# Side-chain replacements in a minibinder against FliS

The target is the flagellar secretion chaperone FliS from Panacagrimonas.

Target sequence: MGAMIRMQALRQYQHSSVDCVTASASPHQLIAMLLEGALDRIAQARGAARNGDRASRLKNVASSIAILEYLNLSLDRGAGGLSERLAALYDFCLRHLAQANAADDADMLDDVADVLRPIKQAWDEMPRGPGMR

Starting binder sequence: NDWLDILLSLLNAGIARFGSSEELERIKKQIEELKEKEDDISDEEFDKRFNEIMSEMKKVIMKVIDEHAEEQ

Computed backbone of the complex, before any changes:
Amino acid sequence: MGAMIRMQALRQYQHSSVDCVTASASPHQLIAMLLEGALDRIAQARGAARNGDRASRLKNVASSIAILEYLNLSLDRGAGGLSERLAALYDFCLRHLAQANAADDADMLDDVADVLRPIKQAWDEMPRGPGMR
Amino acid sequence: NDWLDILLSLLNAGIARFGSSEELERIKKQIEELKEKEDDISDEEFDKRFNEIMSEMKKVIMKVIDEHAEEQ
Repeated sequence: MGAMIRMQALRQYQHSSVDCVTASASPHQLIAMLLEGALDRIAQARGAARNGDRASRLKNVASSIAILEYLNLSLDRGAGGLSERLAALYDFCLRHLAQANAADDADMLDDVADVLRPIKQAWDEMPRGPGMR
Repeated sequence: NDWLDILLSLLNAGIARFGSSEELERIKKQIEELKEKEDDISDEEFDKRFNEIMSEMKKVIMKVIDEHAEEQ
């Protein structure tokens, strides 16, 4: 169950407690922004690749790589095996983004999106307290 | 469970990945100052300052990411 493991791994960014997350602002929002940002840039790179726009493709892949590296560095390594599994998923994505650039292979961008999209969906659906919908 | 500690961890990861900048160091100092004052201010004032830090951090982090990507 790849989706179950990914959902469990996302909780590693909040391992101490998830019971009382305020609606106004929280570190949860920063992670949500980064995940959405990575997916947006991957989608733009995929479109650029199909349109033959190499400059836009390379820029958007580089941005996605930077976001995923940041997410990977932000993981709490002391949280246990779920954190290690999420790190492995980010590492998979980073390798595929690098190969997508090197080989001009837009299909590898689809593979990355397929891994990240369930992670973002699970993150968006996590309980956060009042104001979260 | 301390959101300021989580936010400091995220900020320090950003500095490690993208390098320090005047903007990132300013945000770090704001988080550290809020952490020192949290027991001395109201929950309302804490939330106000936390929201301001979060808003600035979102803007600066994405700016730094895009600038770093352009240099690659």

All structures and binding effects described here come from computation rather than measurement.

## G14A/F50Y/M54F

In the starting binder, Gly14 on helix 1 grazes target Tyr70. On helix 3, Phe50 and Met54 lie against target Ala25 and Ser26, with Phe50 also reaching Pro27. The variant's predicted affinity increases, and it becomes the template for further replacements.

Ala14 rests on target Tyr70, Tyr50 hydrogen-bonds to the Ala25 backbone, and Phe54 extends to Gln29 and Leu30. Fuller packing and the new bond may together outweigh binder Lys58's lost hydrogen bond to target Gln29.

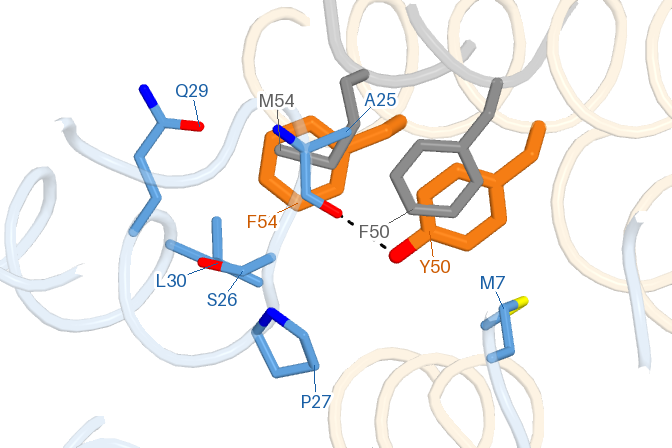
M54F and F50Y near target Ala25, Ser26, Gln29 and Leu30, with old side chains gray, new ones orange and target residues blue. The close-ups each come from a single predicted structure, whose polar contacts are dashed; the discussion ignores those that don't recur across predictions.

## L7M/D47Y/E70R

Binder Leu7 touches target Pro27, Asp47 has no lasting partner, and Glu70 forms a salt bridge with target Lys59. In the model, these replacements hurt binding severely, and the template stands.

Tyr47 reaches target Thr22, but Met7 and Arg70 both disengage. Placing a positive charge near target Lys59 is a plausible cause, alongside the lost proline contact.

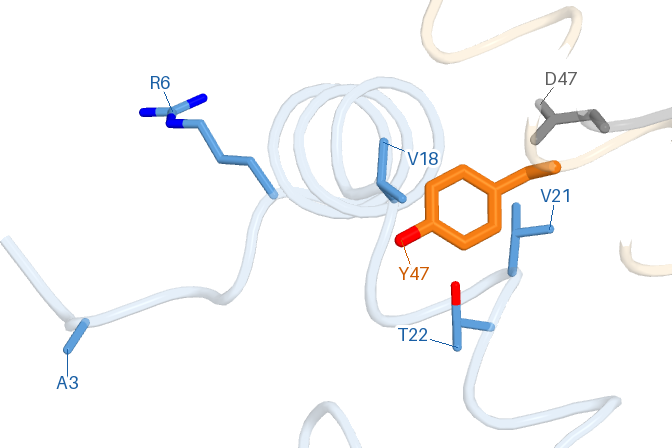
D47Y beside target Val18, Val21 and Thr22.

## N1H/D66Y

Binder Asn1 is free of the target, whereas Asp66 pairs with target Arg41 and hydrogen-bonds to Ser63. Predicted binding moves sharply downward from the template.

His1 remains free. Tyr66 lies against target Arg41, Ser63 and Ile67, but both polar links vanish and the binder shifts position. A bulky neutral ring is probably a poor substitute for the carboxylate.

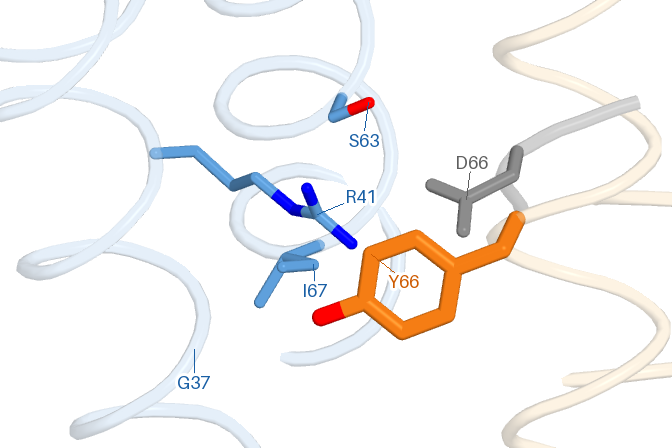
D66Y among target Arg41, Ser63 and Ile67.

## I6L/L10I/R17K

Binder Ile6 meets target Pro27, Leu10 touches Leu30 and makes a backbone hydrogen bond with Tyr70, and Arg17 pairs with Glu69. The variant's computed affinity decreases greatly.

The new residues keep the same partners, although Lys17 retains only the salt bridge and not arginine's packing against target Glu69. The contacts explain little of so large a loss.

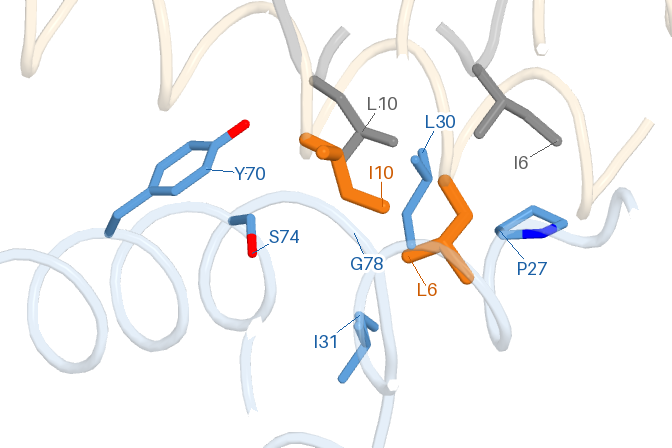
L10I and I6L near target Pro27, Leu30 and Tyr70.

## D2E/A13M/D47W

Binder Asp2 and Asp47 make no persistent contact, while Ala13 sits against target Tyr70 and Leu73. When modelled, this combination hurts binding badly.

Glu2 and Trp47 find no partner, and Met13 touches target Leu73 and Ser74 but leaves Tyr70. The long methionine may fit poorly, though an unpartnered tryptophan could also be costly.

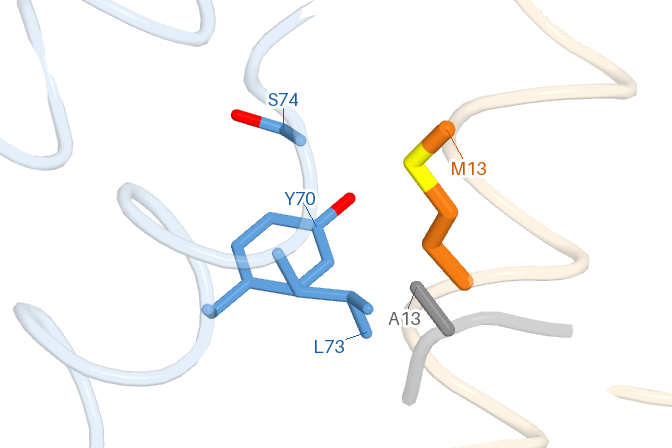
A13M beside target Tyr70, Leu73 and Ser74.

## S9Y/A13I

Binder Ser9 lies outside the interface, one helical turn from Ala13 and its contacts with target Tyr70 and Leu73. Per the model, binding moves upward, making this variant the new template.

Tyr9 reaches target Ser74, and Ile13 adds Ser74 while retaining both of alanine's partners. Unlike methionine, the compact, branched isoleucine seems to fill this site without giving up Tyr70, although Tyr9 may share the credit.

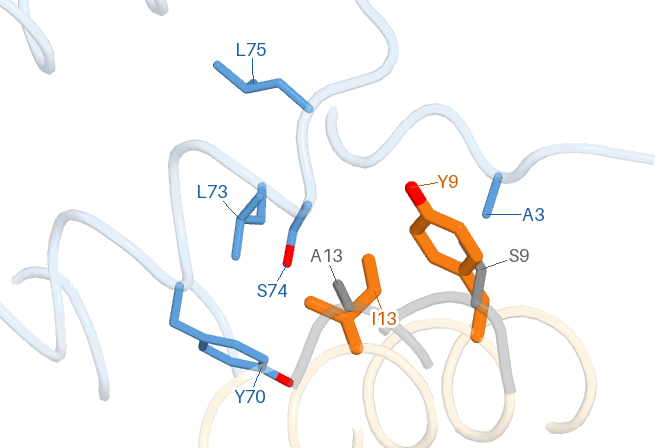
A13I and S9Y near target Tyr70, Leu73 and Ser74.

## I6V/L11V/F54M

Binder Ile6 contacts target Pro27, Leu11 brushes Tyr70, and Phe54 covers Ala25, Ser26, Gln29 and Leu30. The variant's predicted affinity is roughly maintained, and the template is kept.

The valines preserve the earlier contacts. Met54 holds only target Gln29, but binder Lys58 regains its hydrogen bond to that residue, which may compensate for the smaller footprint.

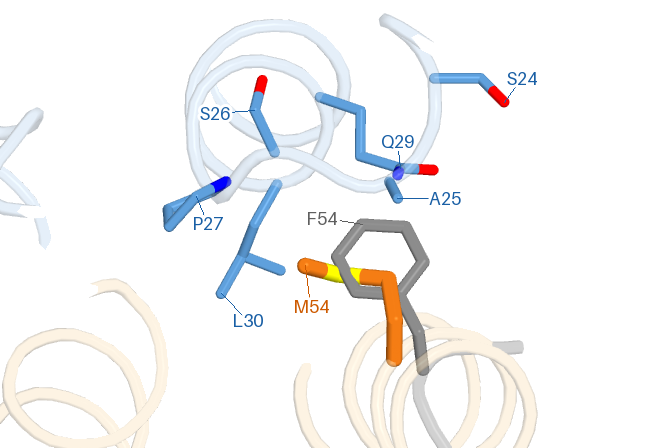
F54M near target Ala25, Ser26, Gln29 and Leu30.

## R17K/A69F/E70D

Binder Arg17 pairs with target Glu69 and leans on Leu73, Ala69 fits against Ala62 and Ser63, and Glu70 pairs with Lys59. Evaluated computationally, the replacements hurt binding greatly.

Both salt bridges survive, and Lys17 even gains neighbours. Phe69 trades target Ser63 for Ala66, while binder Met62 and Ile65 lose their contacts with target Ile67 and Ala66, respectively. The ring may crowd helix 3, but Lys17, now shared by two poor variants, is also suspect.

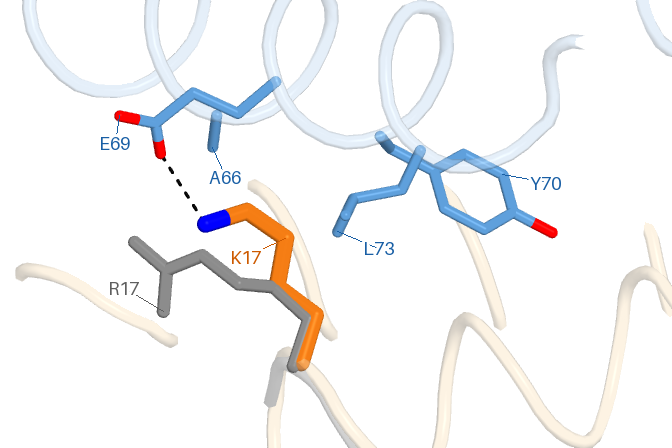
R17K among target Ala66, Glu69, Tyr70 and Leu73.

## W3N/E71K

Binder Trp3 spreads over target Thr22, Ala25, Ser26 and Pro27, while Glu71 has no stable partner. Modelled binding moves upward, and both replacements pass into the template.

Asn3 touches only target Pro27, and Lys71 stays unengaged. The contacts do not account for the gain, but they suggest that tryptophan's broad coverage is dispensable.

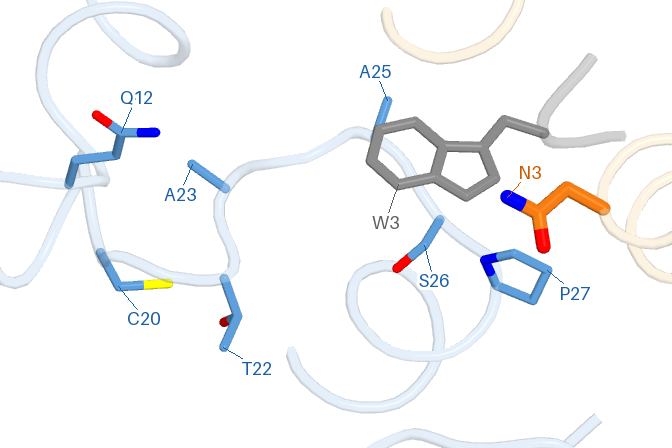
W3N near target Thr22, Ala25, Ser26 and Pro27.

## F54K/S55F

Binder Phe54 spans target Ala25, Ser26, Gln29 and Leu30, while its neighbour Ser55 makes no lasting contact. The variant's expected affinity decreases steeply.

Lys54 hydrogen-bonds to target Gln29 and the Ser26 backbone, and Phe55 finds no partner. Binder Leu7 and Leu10 also release target Pro27 and Leu30. The polar bonds probably fail to repay the lost nonpolar packing.

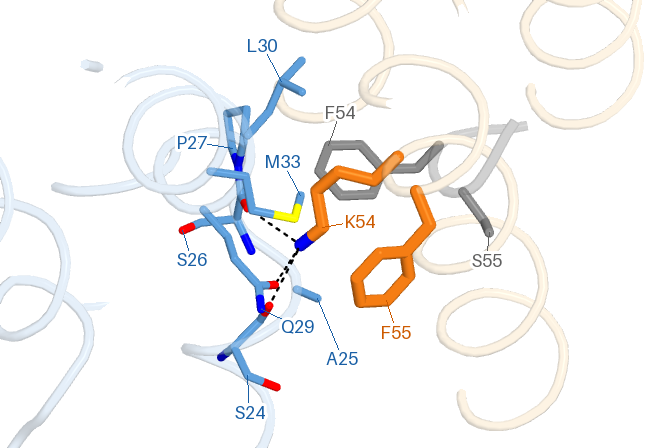
F54K and S55F near target Ser26, Gln29 and Leu30.

## L7Y/F18H/N51M

Binder Leu7 rests on target Pro27, Phe18 lies against Ala66 and Tyr70, and Asn51 skims Ala25. This set hurts predicted binding severely.

Tyr7 adds target Ser26 and Met51 reaches Val21, but His18 leaves the interface and binder Ala14 loses target Tyr70. The smaller, more polar histidine likely covers this hydrophobic patch poorly, though its effect is not isolated.

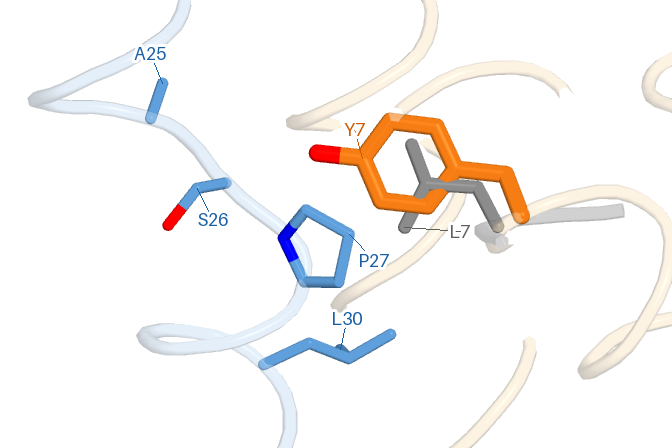
L7Y beside target Ser26 and Pro27.

## I13A/R17W

Binder Ile13 contacts target Tyr70, Leu73 and Ser74, and Arg17 engages Glu69 and Leu73. Relative to the template, computed binding moves downward.

Ala13 keeps only target Leu73, while Trp17 stays on Leu73 and offers Glu69 a hydrogen bond in place of the salt bridge. Thinner packing and the missing charge pair may both contribute.

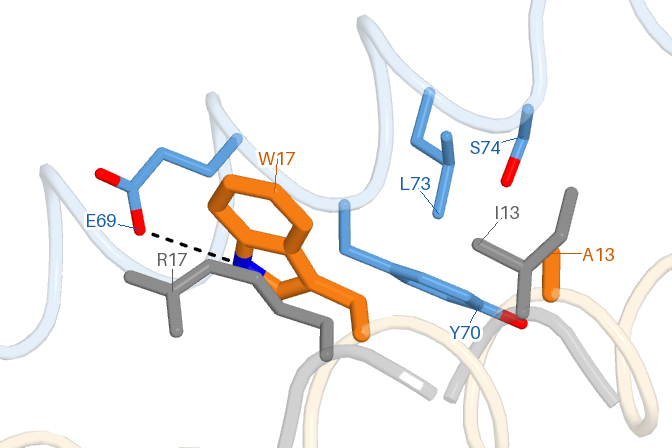
I13A and R17W near target Glu69, Tyr70, Leu73 and Ser74.

## A14L/Y50R/N51I

Binder Ala14 touches target Tyr70, Tyr50 hydrogen-bonds to the Ala25 backbone, and Asn51 lightly meets Ala25. The variant's modelled affinity is about the same, so the template is unchanged.

Arg50 bonds to the backbone of target Val21, Ser24 and Ala25, which Ile51 only grazes. Leu14 keeps target Tyr70, but binder Phe18 and Ile61 lose it. The added hydrogen bonds and displaced packing may cancel.

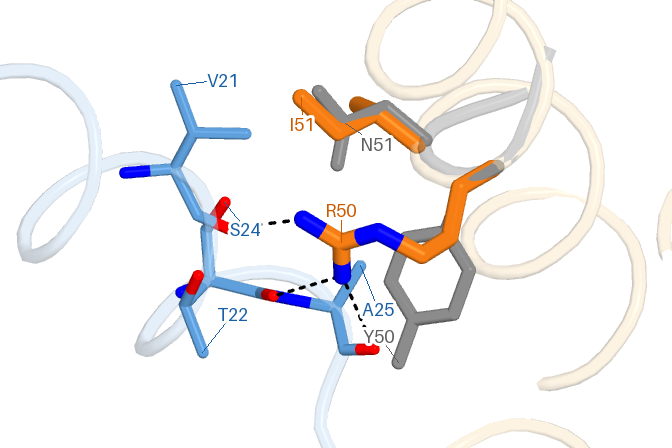
Y50R and N51I near target Val21, Ser24 and Ala25, with the old binder superimposed on the new pose.

## N51L/F54N

Binder Asn51 makes glancing contact with target Ala25, where Phe54 also lies as it stretches toward Leu30. In the prediction, the pair hurts binding.

Leu51 remains marginal, and Asn54 exchanges the ring's packing for a hydrogen bond to the target Ser26 backbone. As with lysine, a polar group seems inadequate here, even though binder Lys58 now engages target Gln29 and Leu30.

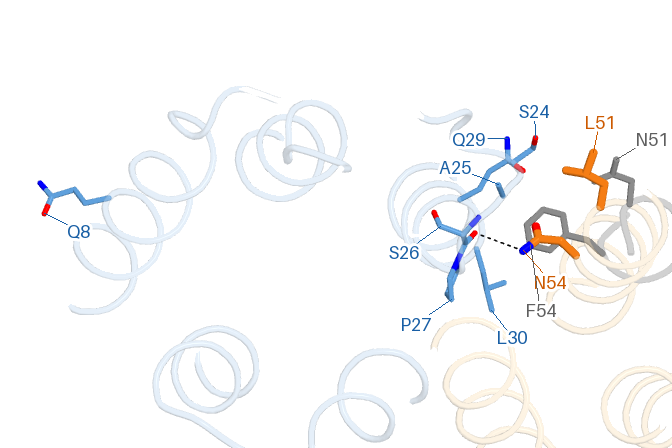
F54N and N51L near target Ala25, Ser26, Gln29 and Leu30.

## I6N/E70K

Binder Ile6 sits on target Pro27, and Glu70 forms its salt bridge with Lys59. Per the model, binding moves downward.

Asn6 still touches the proline, but Lys70 loses contact with the target. This echoes Arg70 and points to charge reversal, although the greater polarity at position 6 may add to the cost.

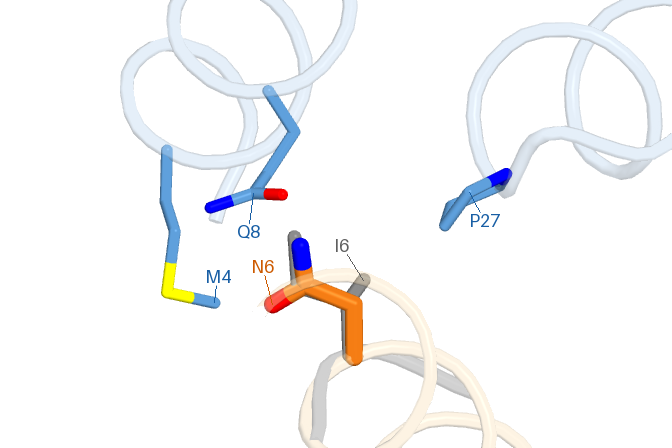
I6N beside target Pro27, with the old binder overlaid on the new pose.

## F54V/M57I

Binder Phe54 bridges target Ala25, Ser26, Gln29 and Leu30, the last of which Met57 only brushes. The variant's predicted affinity decreases.

Val54 retains only target Gln29. Ile57 settles on Leu30 and binder Asp47 pairs with target Arg133, but binder Tyr50 loses its packing against Ala25 and Asn3 leaves Pro27. Valine appears too short for the site, despite being nonpolar.

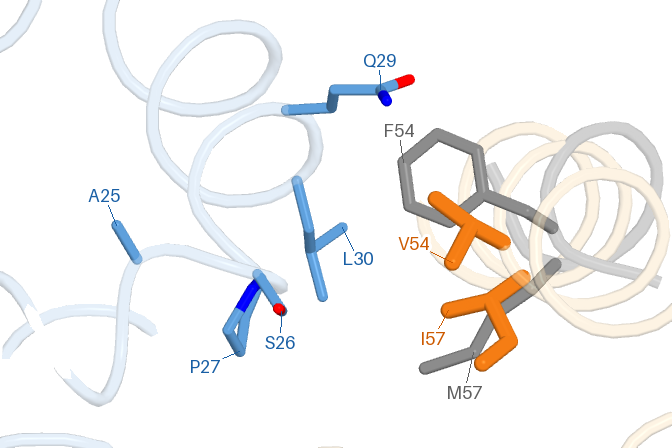
F54V and M57I near target Ala25, Gln29 and Leu30.

## The resulting design and what FliS favors

The best design overall carries W3N/S9Y/A13I/G14A/F50Y/M54F/E71K. It is predicted to bind far better than the starting binder, and its interface is modelled with confidence.

Final binder sequence: NDNLDILLYLLNIAIARFGSSEELERIKKQIEELKEKEDDISDEEFDKRYNEIFSEMKKVIMKVIDEHAEKQ

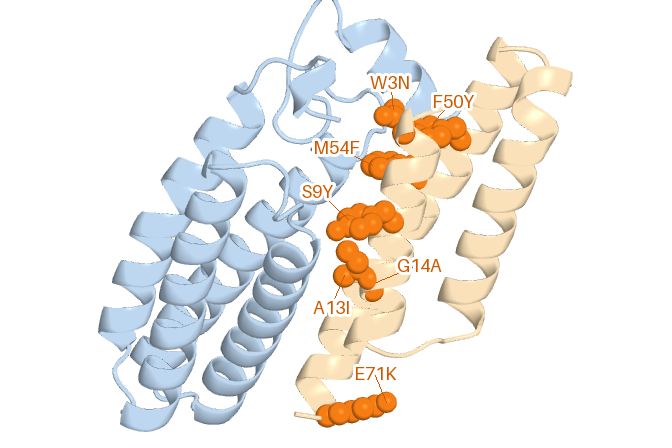
The final complex, with the target pale blue, the binder pale orange and side chains that differ from the start as orange spheres.

Because every variant combines replacements, preferences at single positions remain inferences. On binder helix 1, the predictions favor aliphatic residues at 6, 7 and 10 against target Pro27 and Leu30. Tyr9, Ile13, Ala14 and Phe18 cover the target surface around Tyr70, Leu73 and Ser74, and arginine is preferred at 17, opposite Glu69. Position 3 needs no large ring.

On binder helix 3, they favor a hydrogen-bond donor at 50, tyrosine or arginine, facing the target Ala25 backbone, and a large nonpolar residue at 54, phenylalanine or possibly methionine. Binder Ile61, Met62 and Ile65, never varied, supply packing around target Ala66, Ile67 and Tyr70. The helix's far end is best served by Asp66 opposite target Arg41, a small residue at 69, and Glu70 opposite target Lys59.

The predictions argue against removing or reversing those acidic charges, placing short or polar residues at binder position 54, and crowding position 69. Lysine at 17, histidine at 18 and aromatic rings at 47 appear only in much poorer variants. Extra contacts seldom help when they come at the expense of existing packing or salt bridges.